The binder covered an exposed sheet face on its target, together with the neighboring loops and an edge strand near the N-terminus. That target was an Activator of Hsp90 ATPase homologue 1/2-like C-terminal domain-containing protein, and the sequence used may be one domain of it. Every structure and binding outcome described here was computed, not measured.

Target sequence: MIKKILVEDNIATPPNRLWLILTMPAEVRRWFGAGEVTFEPRLNGEVRFRWTSASTKGQIVLWAPPTIFAIQFTPGARVEFWCDPLETGTRLVISSTVEGNDPAQAAELLNTWSACLDRIKARADLPKG

Starting 69-residue minibinder: MSEIERLYDELMAVIKEFNEKLPDRANDPDPSTWTPAEREVSRRLRRAFRALYAELVGSEDYQRVRVSR

Modelled complex:
Amino acid sequence: MIKKILVEDNIATPPNRLWLILTMPAEVRRWFGAGEVTFEPRLNGEVRFRWTSASTKGQIVLWAPPTIFAIQFTPGARVEFWCDPLETGTRLVISSTVEGNDPAQAAELLNTWSACLDRIKARADLPKG
Amino acid sequence: MSEIERLYDELMAVIKEFNEKLPDRANDPDPSTWTPAEREVSRRLRRAFRALYAELVGSEDYQRVRVSR
Repeated sequence: MIKKILVEDNIATPPNRLWLILTMPAEVRRWFGAGEVTFEPRLNGEVRFRWTSASTKGQIVLWAPPTIFAIQFTPGARVEFWCDPLETGTRLVISSTVEGNDPAQAAELLNTWSACLDRIKARADLPKG
Repeated sequence: MSEIERLYDELMAVIKEFNEKLPDRANDPDPSTWTPAEREVSRRLRRAFRALYAELVGSEDYQRVRVSR
């Protein structure tokens, strides 16, 4: 029975730089792959994403830089981003709830967040500048 | 209450303490400027997260994927 999905990787950047990549609105727009983004980086901040034929909204419900934030989508999943410092770099864990333990939703969430994590890692691997 | 639920509740309690004790740091992602007391709350946060993570990755209730694999 699947209650959450976890997508993770080791990112070759310090936690404070990864945090900025995850939470600056221009960065969020790029790694999330939305056409328009509202992302207010603070506890209770507003979150909105818009794609060609879909949109979603939510609120930041956990906020403890540079370690964790979470978005509660309304309606929808709760998604948590965990930044765990490593000896070199950071382990990024993206965790999402699966409503009703639905395997089809779990697969879609894995695909979505795996793609986001790929883009975050590629962004973090770019040289400064 | 399962161990995962207990550890999640503990993590939530530490995040609440972070927000209460470090309100000026909620927008500062670089803890190098923080006091030792502020850093202690942050260390407790990392310990709480790591305990929960270890339990989650050992659980059959969660699907885990490492993207780089």

The binder's first helix lay against target L62, I68 and E80, and its second against target W82 and D84. The loop between them reached target W19, while a C-terminal strand paired with the backbone of target K4, L6 and E8. Each step applied replacements to the current lead, the best design up to that point.

Step 1 made F18R and Y62D in the starting design. F18, in the first helix, had rested on target A64 and P65, and Y62, in the strand, on target K4 and L6. In the model, the pair rendered the binder less sticky. R18 kept target A64 and hydrogen-bonded to the target P65 backbone, but D62 found no lasting partner, and the strand's far end loosened. Losing both aromatic surfaces probably outweighed the new bond.

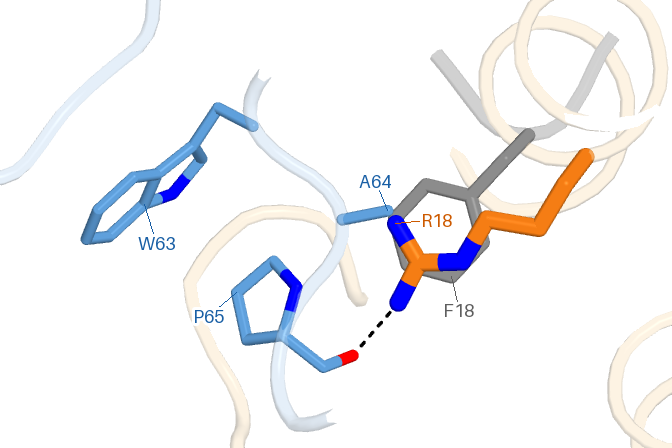
F18R beside target W63, A64 and P65, with the old side chain gray, the new one orange and target residues blue. Throughout, dashed lines are the polar contacts of just the one model drawn; the text goes by what most predictions agree on, which may be fewer bonds.

Step 2 tried Y8F and L56A. Y8, in the first helix, had hydrogen-bonded to target R78 and E80, while L56, in the second, leaned on target W82. For predicted binding, the result was inferior to the current lead. F8, lacking the hydroxyl, only grazed its former partners, and A56 no longer reached target W82. Either loss might have contributed.

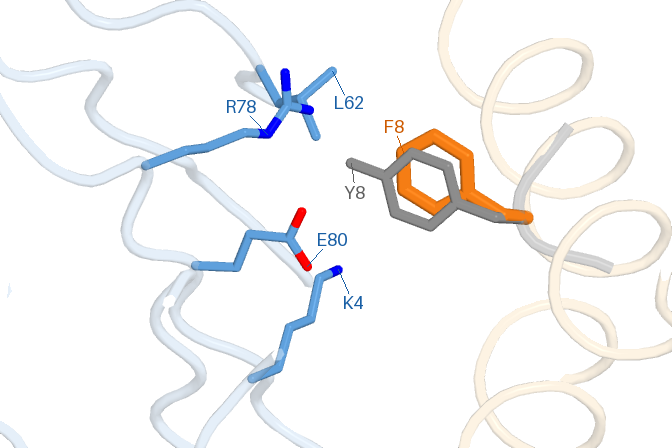
Y8F among target K4, L62, R78 and E80.

Step 3 combined F49Y and Q63M. F49, in the second helix, had touched target D84. Strand residue Q63 had contacted target I2 and L110 and paired with the backbone of target K4 and L6. The binder bearing both was predicted to perform like the current lead, which was retained. Y49 hydrogen-bonded to target D84 and the C83 backbone, whereas M63 shifted to target I5 and lost its pairing. Gain and loss may have cancelled.

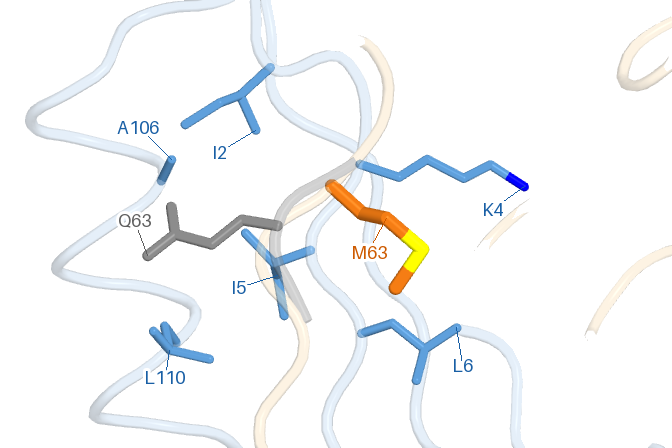
Q63M near target I2, K4, I5, L6 and L110.

Step 4 introduced F18L and W34T. F18 had covered target A64 and P65, and loop residue W34 had brushed target P65 and P66. The replacements greatly weakened modelled binding. L18 held only target A64, T34 made no consistent contact, and binder P29 moved off target W19. The two rings may have helped seat the binder's loop against the target prolines.

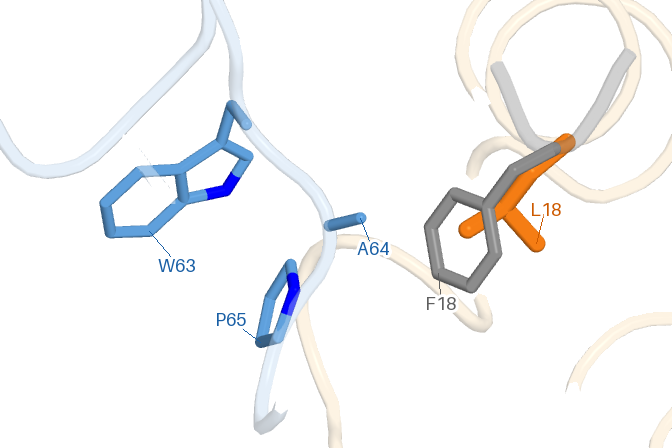
F18L beside target W63, A64 and P65.

Step 5 made P31E and R64Y. P31, in the loop, had skimmed target P66, and R64, in the strand, had formed a salt bridge with target E8. The pair left predicted affinity higher and was carried forward. Y64 lay across target L6 and E8, hydrogen-bonding to the latter, while binder P29, E31 and W34 all settled on target P66. Tyrosine plausibly suited a spot where a hydrophobe adjoins an acid, though the closer loop could also explain the gain.

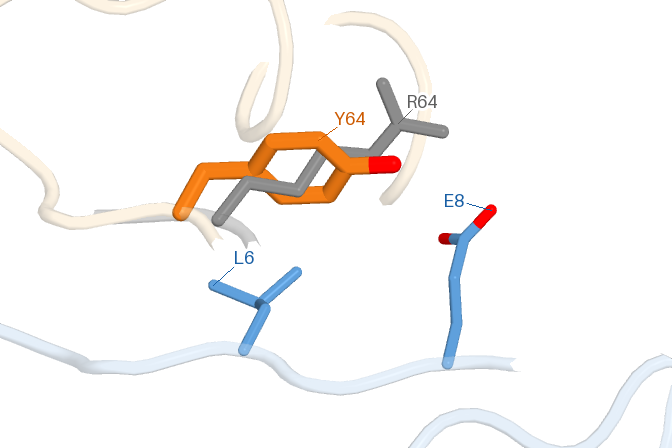
R64Y with target L6 and E8.

Step 6 tried Y8R and R66A. Y8 had bonded to target R78 and E80, and strand residue R66 had formed a salt bridge with target E8, close to target R91. Placed in the current lead, the pair seemed inconsequential for computed binding and was dropped. R8 paired with target E80 but approached the positive target K4 and R78, while A66 shed both an attraction and a repulsion. The charge effects may have balanced at each site.

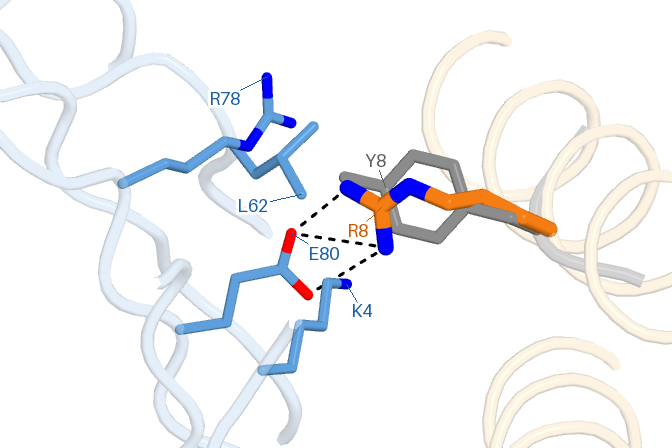
Y8R among target K4, L62, R78 and E80.

Step 7 combined M12Q and L45F, one in each helix. M12 had sat on target L62, and L45 on target T67 and I68. The prediction made this binder far less sticky. It could not be placed reliably, so its contacts were unknown. Possibly this hydrophobic patch did not tolerate a polar amide, a bulkier ring, or both.

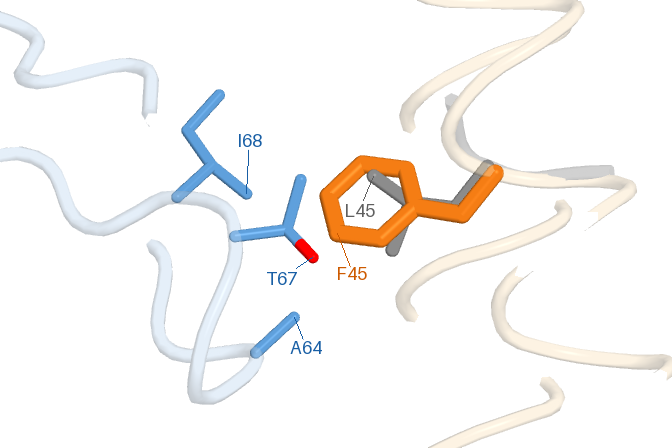
L45F near target A64, T67 and I68.

Step 8 put R46Y and L56Y into the second helix. R46 had touched target P85, and L56 had touched target L6 and W82. In modelled binding, the variant was inferior to the current lead. Y46 hydrogen-bonded to target T67 and Y56 to target K4, but binder L45 left target I68, and binder Y53 and Y64 left target L6. The added rings may have displaced useful neighboring contacts.

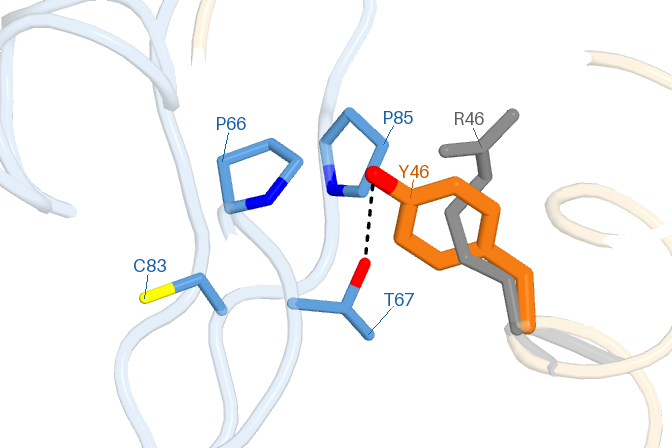
R46Y beside target P66, T67, C83 and P85.

Step 9 made E31D and F49Y. E31 had rested on target P66, and F49 on target T67 and D84. The binder bearing them underperformed the current lead in the prediction. Y49 again bonded to target D84 and the C83 backbone, but D31 lost target P66, and binder Q63 lost its backbone bond to target K4. As in step 3, the hydroxyl's bonds came alongside losses elsewhere, which here apparently dominated.

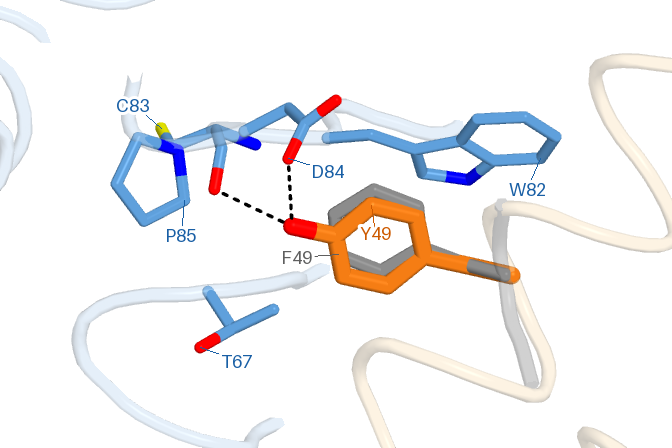
F49Y among target T67, W82, C83 and D84.

Step 10 introduced L56E and Q63R. L56 had contacted target L6 and W82, while Q63 had touched target I2 and paired with target K4 and L6. Together they strengthened predicted binding, and both joined the current lead. E56 formed a salt bridge with target K4 while still touching target L6. R63 kept the pairing and reached target L110, and binder D61 regained a salt bridge with target K3. A firmer hold on the target's lysine-rich N-terminus was the likely reason.

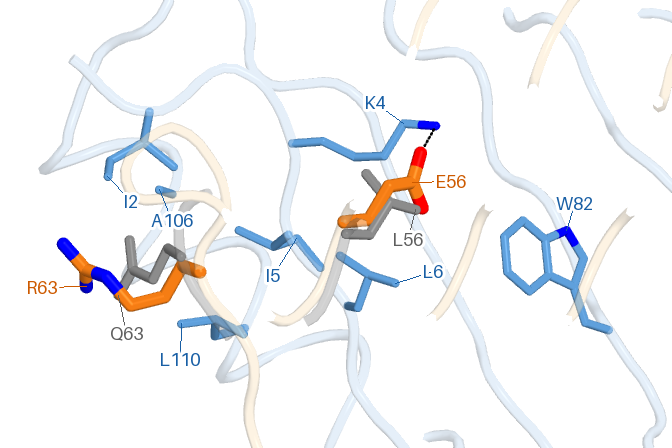
Q63R and L56E with target I2, K4, L6, W82 and L110.

Step 11 tried P29T and D30H in the loop. P29 had nestled against target N16, W19 and P66, whereas D30 had only grazed target N16. The pair appeared to leave computed affinity lower. T29 lost target W19, H30 stayed peripheral, and the backbone of binder A26 lost its bond to target W63. Proline's rigidity may have helped shape the loop, though its role was not isolated.

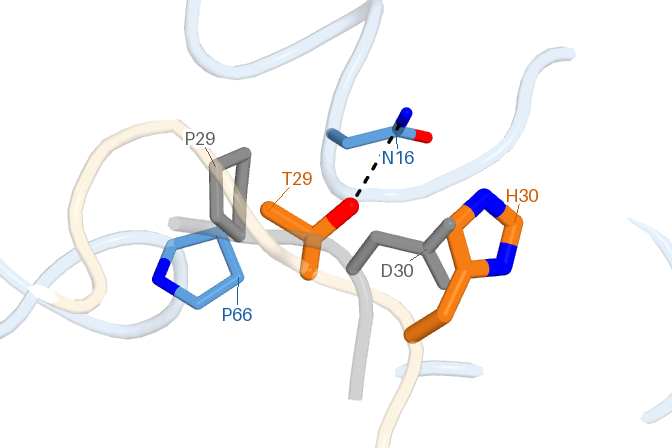
P29T and D30H near target N16 and P66, with the old binder laid onto the new pose.

Step 12 combined Y53F and V67R. Y53, in the second helix, had hydrogen-bonded to target E8 and R91 and touched target W82 and V93. V67, just past the strand, had contacted target D9 and S114 and paired with the target E8 backbone. The replacements were favorable to predicted binding and were kept. F53 gave up the hydrogen bonds but added target L6, while R67 preserved the pairing and formed a salt bridge with target D118. Better hydrophobic packing, the new charge pair, or both could account for the gain.

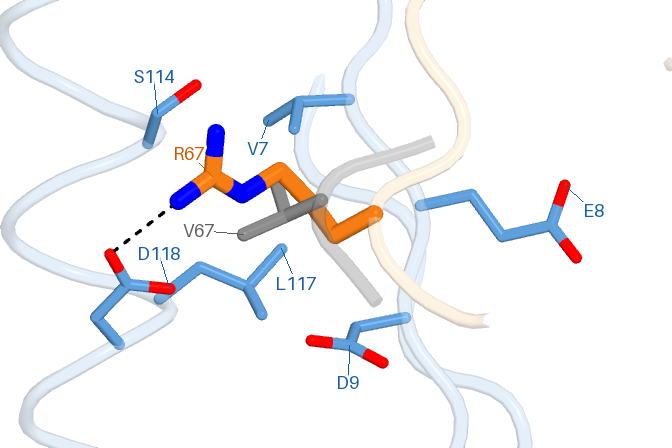
V67R among target V7, E8, D9, S114 and D118.

Step 13 made R25E and E56D. Loop residue R25 had brushed target P65, and E56 had engaged target K4 and L6. In the model, these rendered the binder much less sticky. D56 kept the salt bridge but lost target L6, E25 had no stable partner, and binder A26 lost its bond to target W63. The shorter acid and the loop's charge reversal were both plausible causes.

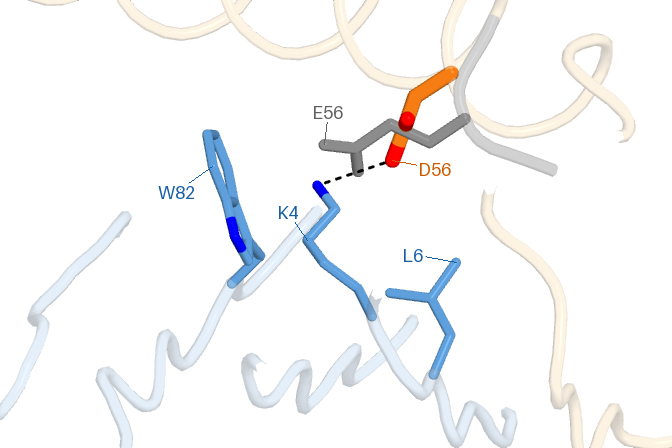
E56D beside target K4, L6 and W82.

Step 14 introduced D30A and R63I. D30 had skimmed target N16, and R63 had lain against target I2 and L110. For expected binding, the variant was inferior to the current lead. A30 remained marginal. I63 kept the backbone pairing but traded target L110 for I5, and binder Y64 slipped off target L6. A short, branched side chain may have fitted this edge less well.

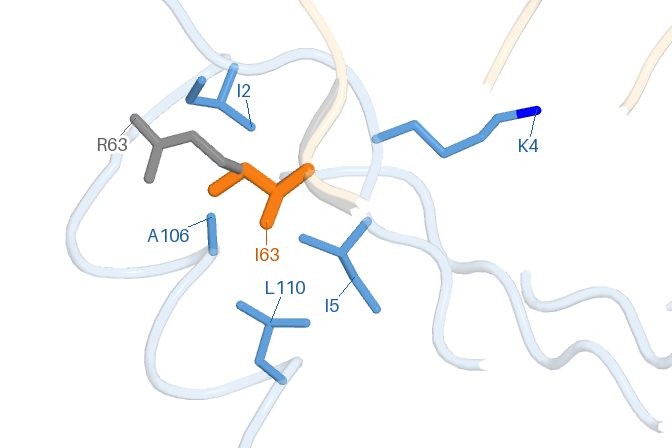
R63I near target I2, K4, I5 and L110.

Step 15 tried E60W and Y62K. E60, in the loop before the strand, had hardly met target M1 and I2, while Y62 had covered target K3, K4 and L6. This binder was predicted to underperform the current lead. W60 moved onto target K4 and L6, K62 made no lasting contact, and binder D61 lost its backbone bond to target K3. The tryptophan apparently could not make up for the tyrosine, and lysine probably sat poorly beside target lysines.

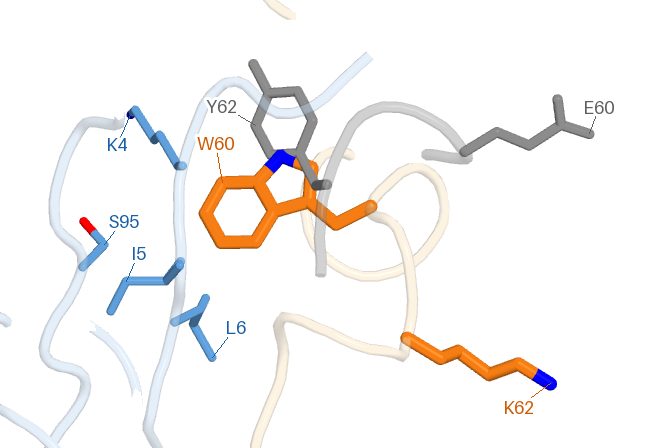
Y62K and E60W near target K4, I5 and L6, with the old binder laid onto the new pose.

Step 16 combined F49V and D61Y. F49 had rested on target W82 and D84, and D61 had held target K3 by both a backbone bond and a salt bridge. The pair weakened computed binding. V49 reached only target W82, and Y61 touched target K3 without either bond. Reduced coverage and the lost charge pair may both have mattered.

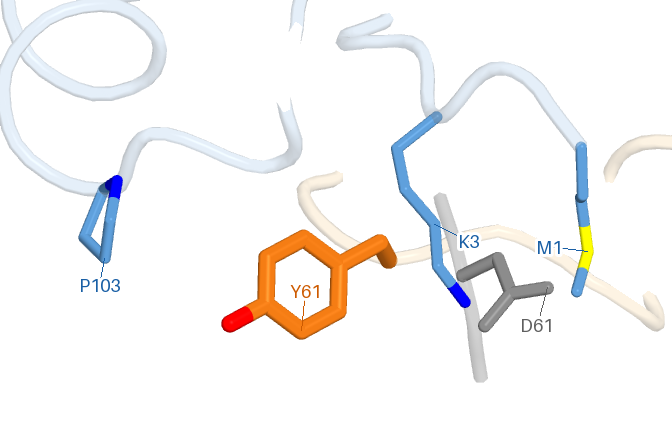
D61Y with target M1, K3 and P103.

Step 17 made A26Q and E56M. The A26 backbone had bonded to target W63, and E56 had engaged target K4 and L6. Predicted affinity stayed about where it was, and neither was kept. Q26 preserved the bond and added packing against target W63, while M56 exchanged the salt bridge for contact with target W82 and retained target L6. The extra packing may have offset the lost attraction.

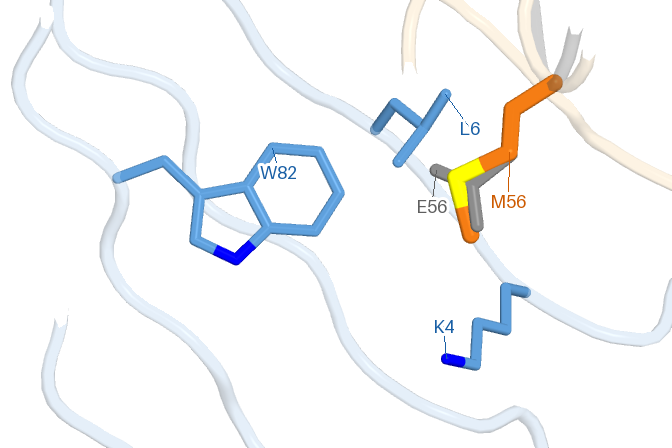
E56M beside target K4, L6 and W82.

Step 18 put Y8S and L11A into the first helix. Y8 had bonded to target R78 and E80, and L11 had grazed target I68. The pair seemed inconsequential for modelled binding, and the current lead stood. Neither small residue held a contact, though binder F49 gained target I68 and binder R50 gained target W82. The tyrosine's bonds, which water could also supply, were apparently dispensable.

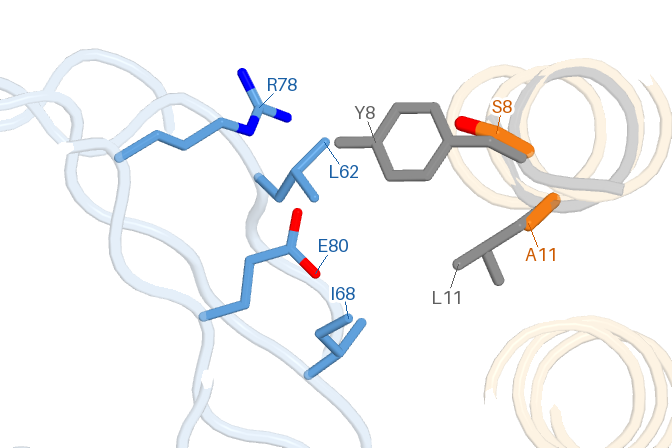
Y8S and L11A near target L62, I68, R78 and E80.

Step 19 tried E56D and V65I. E56 had engaged target K4 and L6, while strand residue V65 had paired with target L6 and E8 and touched target L110. The replacements made the binder far less sticky in the prediction. D56 again kept its salt bridge but missed target L6, and I65 lost the backbone pairing. Isoleucine may have crowded the strand, although E56D featured in both this large loss and that of step 13.

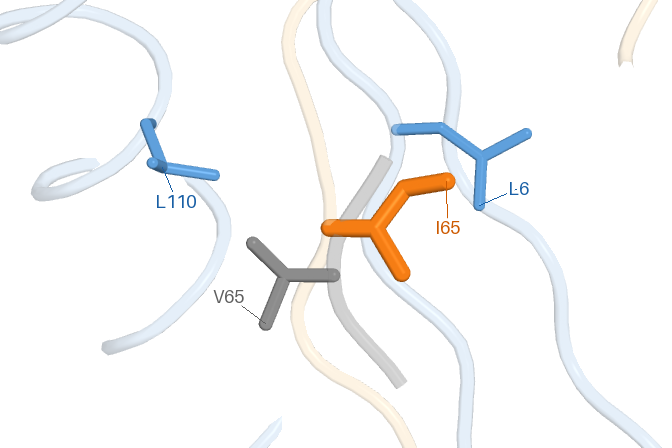
V65I with target L6 and L110.

The best design came from step 12. It carried P31E, Y53F, L56E, Q63R, R64Y and V67R, had a confidently modelled interface, and was predicted to bind far better than the start.

Final sequence: MSEIERLYDELMAVIKEFNEKLPDRANDPDESTWTPAEREVSRRLRRAFRALFAEEVGSEDYRYVRRSR

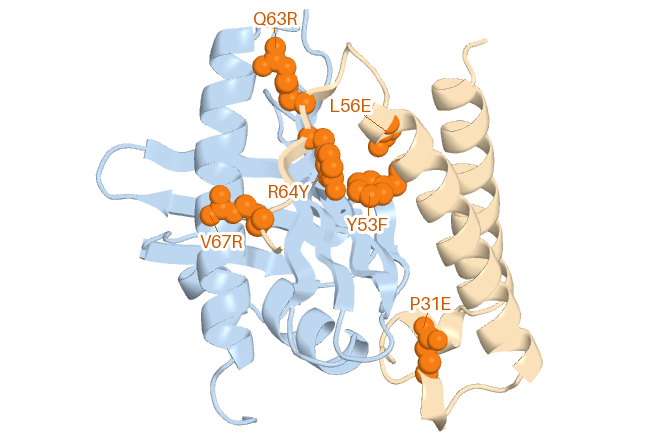
The final complex, with the target pale blue, the binder pale orange and side chains that differ from the start as orange spheres.

Because replacements came in pairs, preferences at single positions remain inferences. The predictions favored a binder strand paired along the target's edge from K3 to E8, with tyrosines at binder positions 62 and 64 over target L6, a long side chain at binder 63 and valine at 65. They favored complementary charges around it: binder D61 for target K3, binder R67 for target D118, and binder E56 for target K4. Methionine also served at binder 56, suggesting that reach to target L6 mattered as well as charge.

On the sheet face and loops, the predictions favored keeping hydrophobic binder M12 and L45, aromatic F18, F49 and F53, and the binder's P29, E31 and W34 gathered around target P66. Binder positions 8, 11 and 66 looked more tolerant. The predictions disfavored designs with aspartate at binder 56, a charge in place of the ring at 62, or new side-chain hydrogen bonds gained at the cost of existing packing or backbone pairing.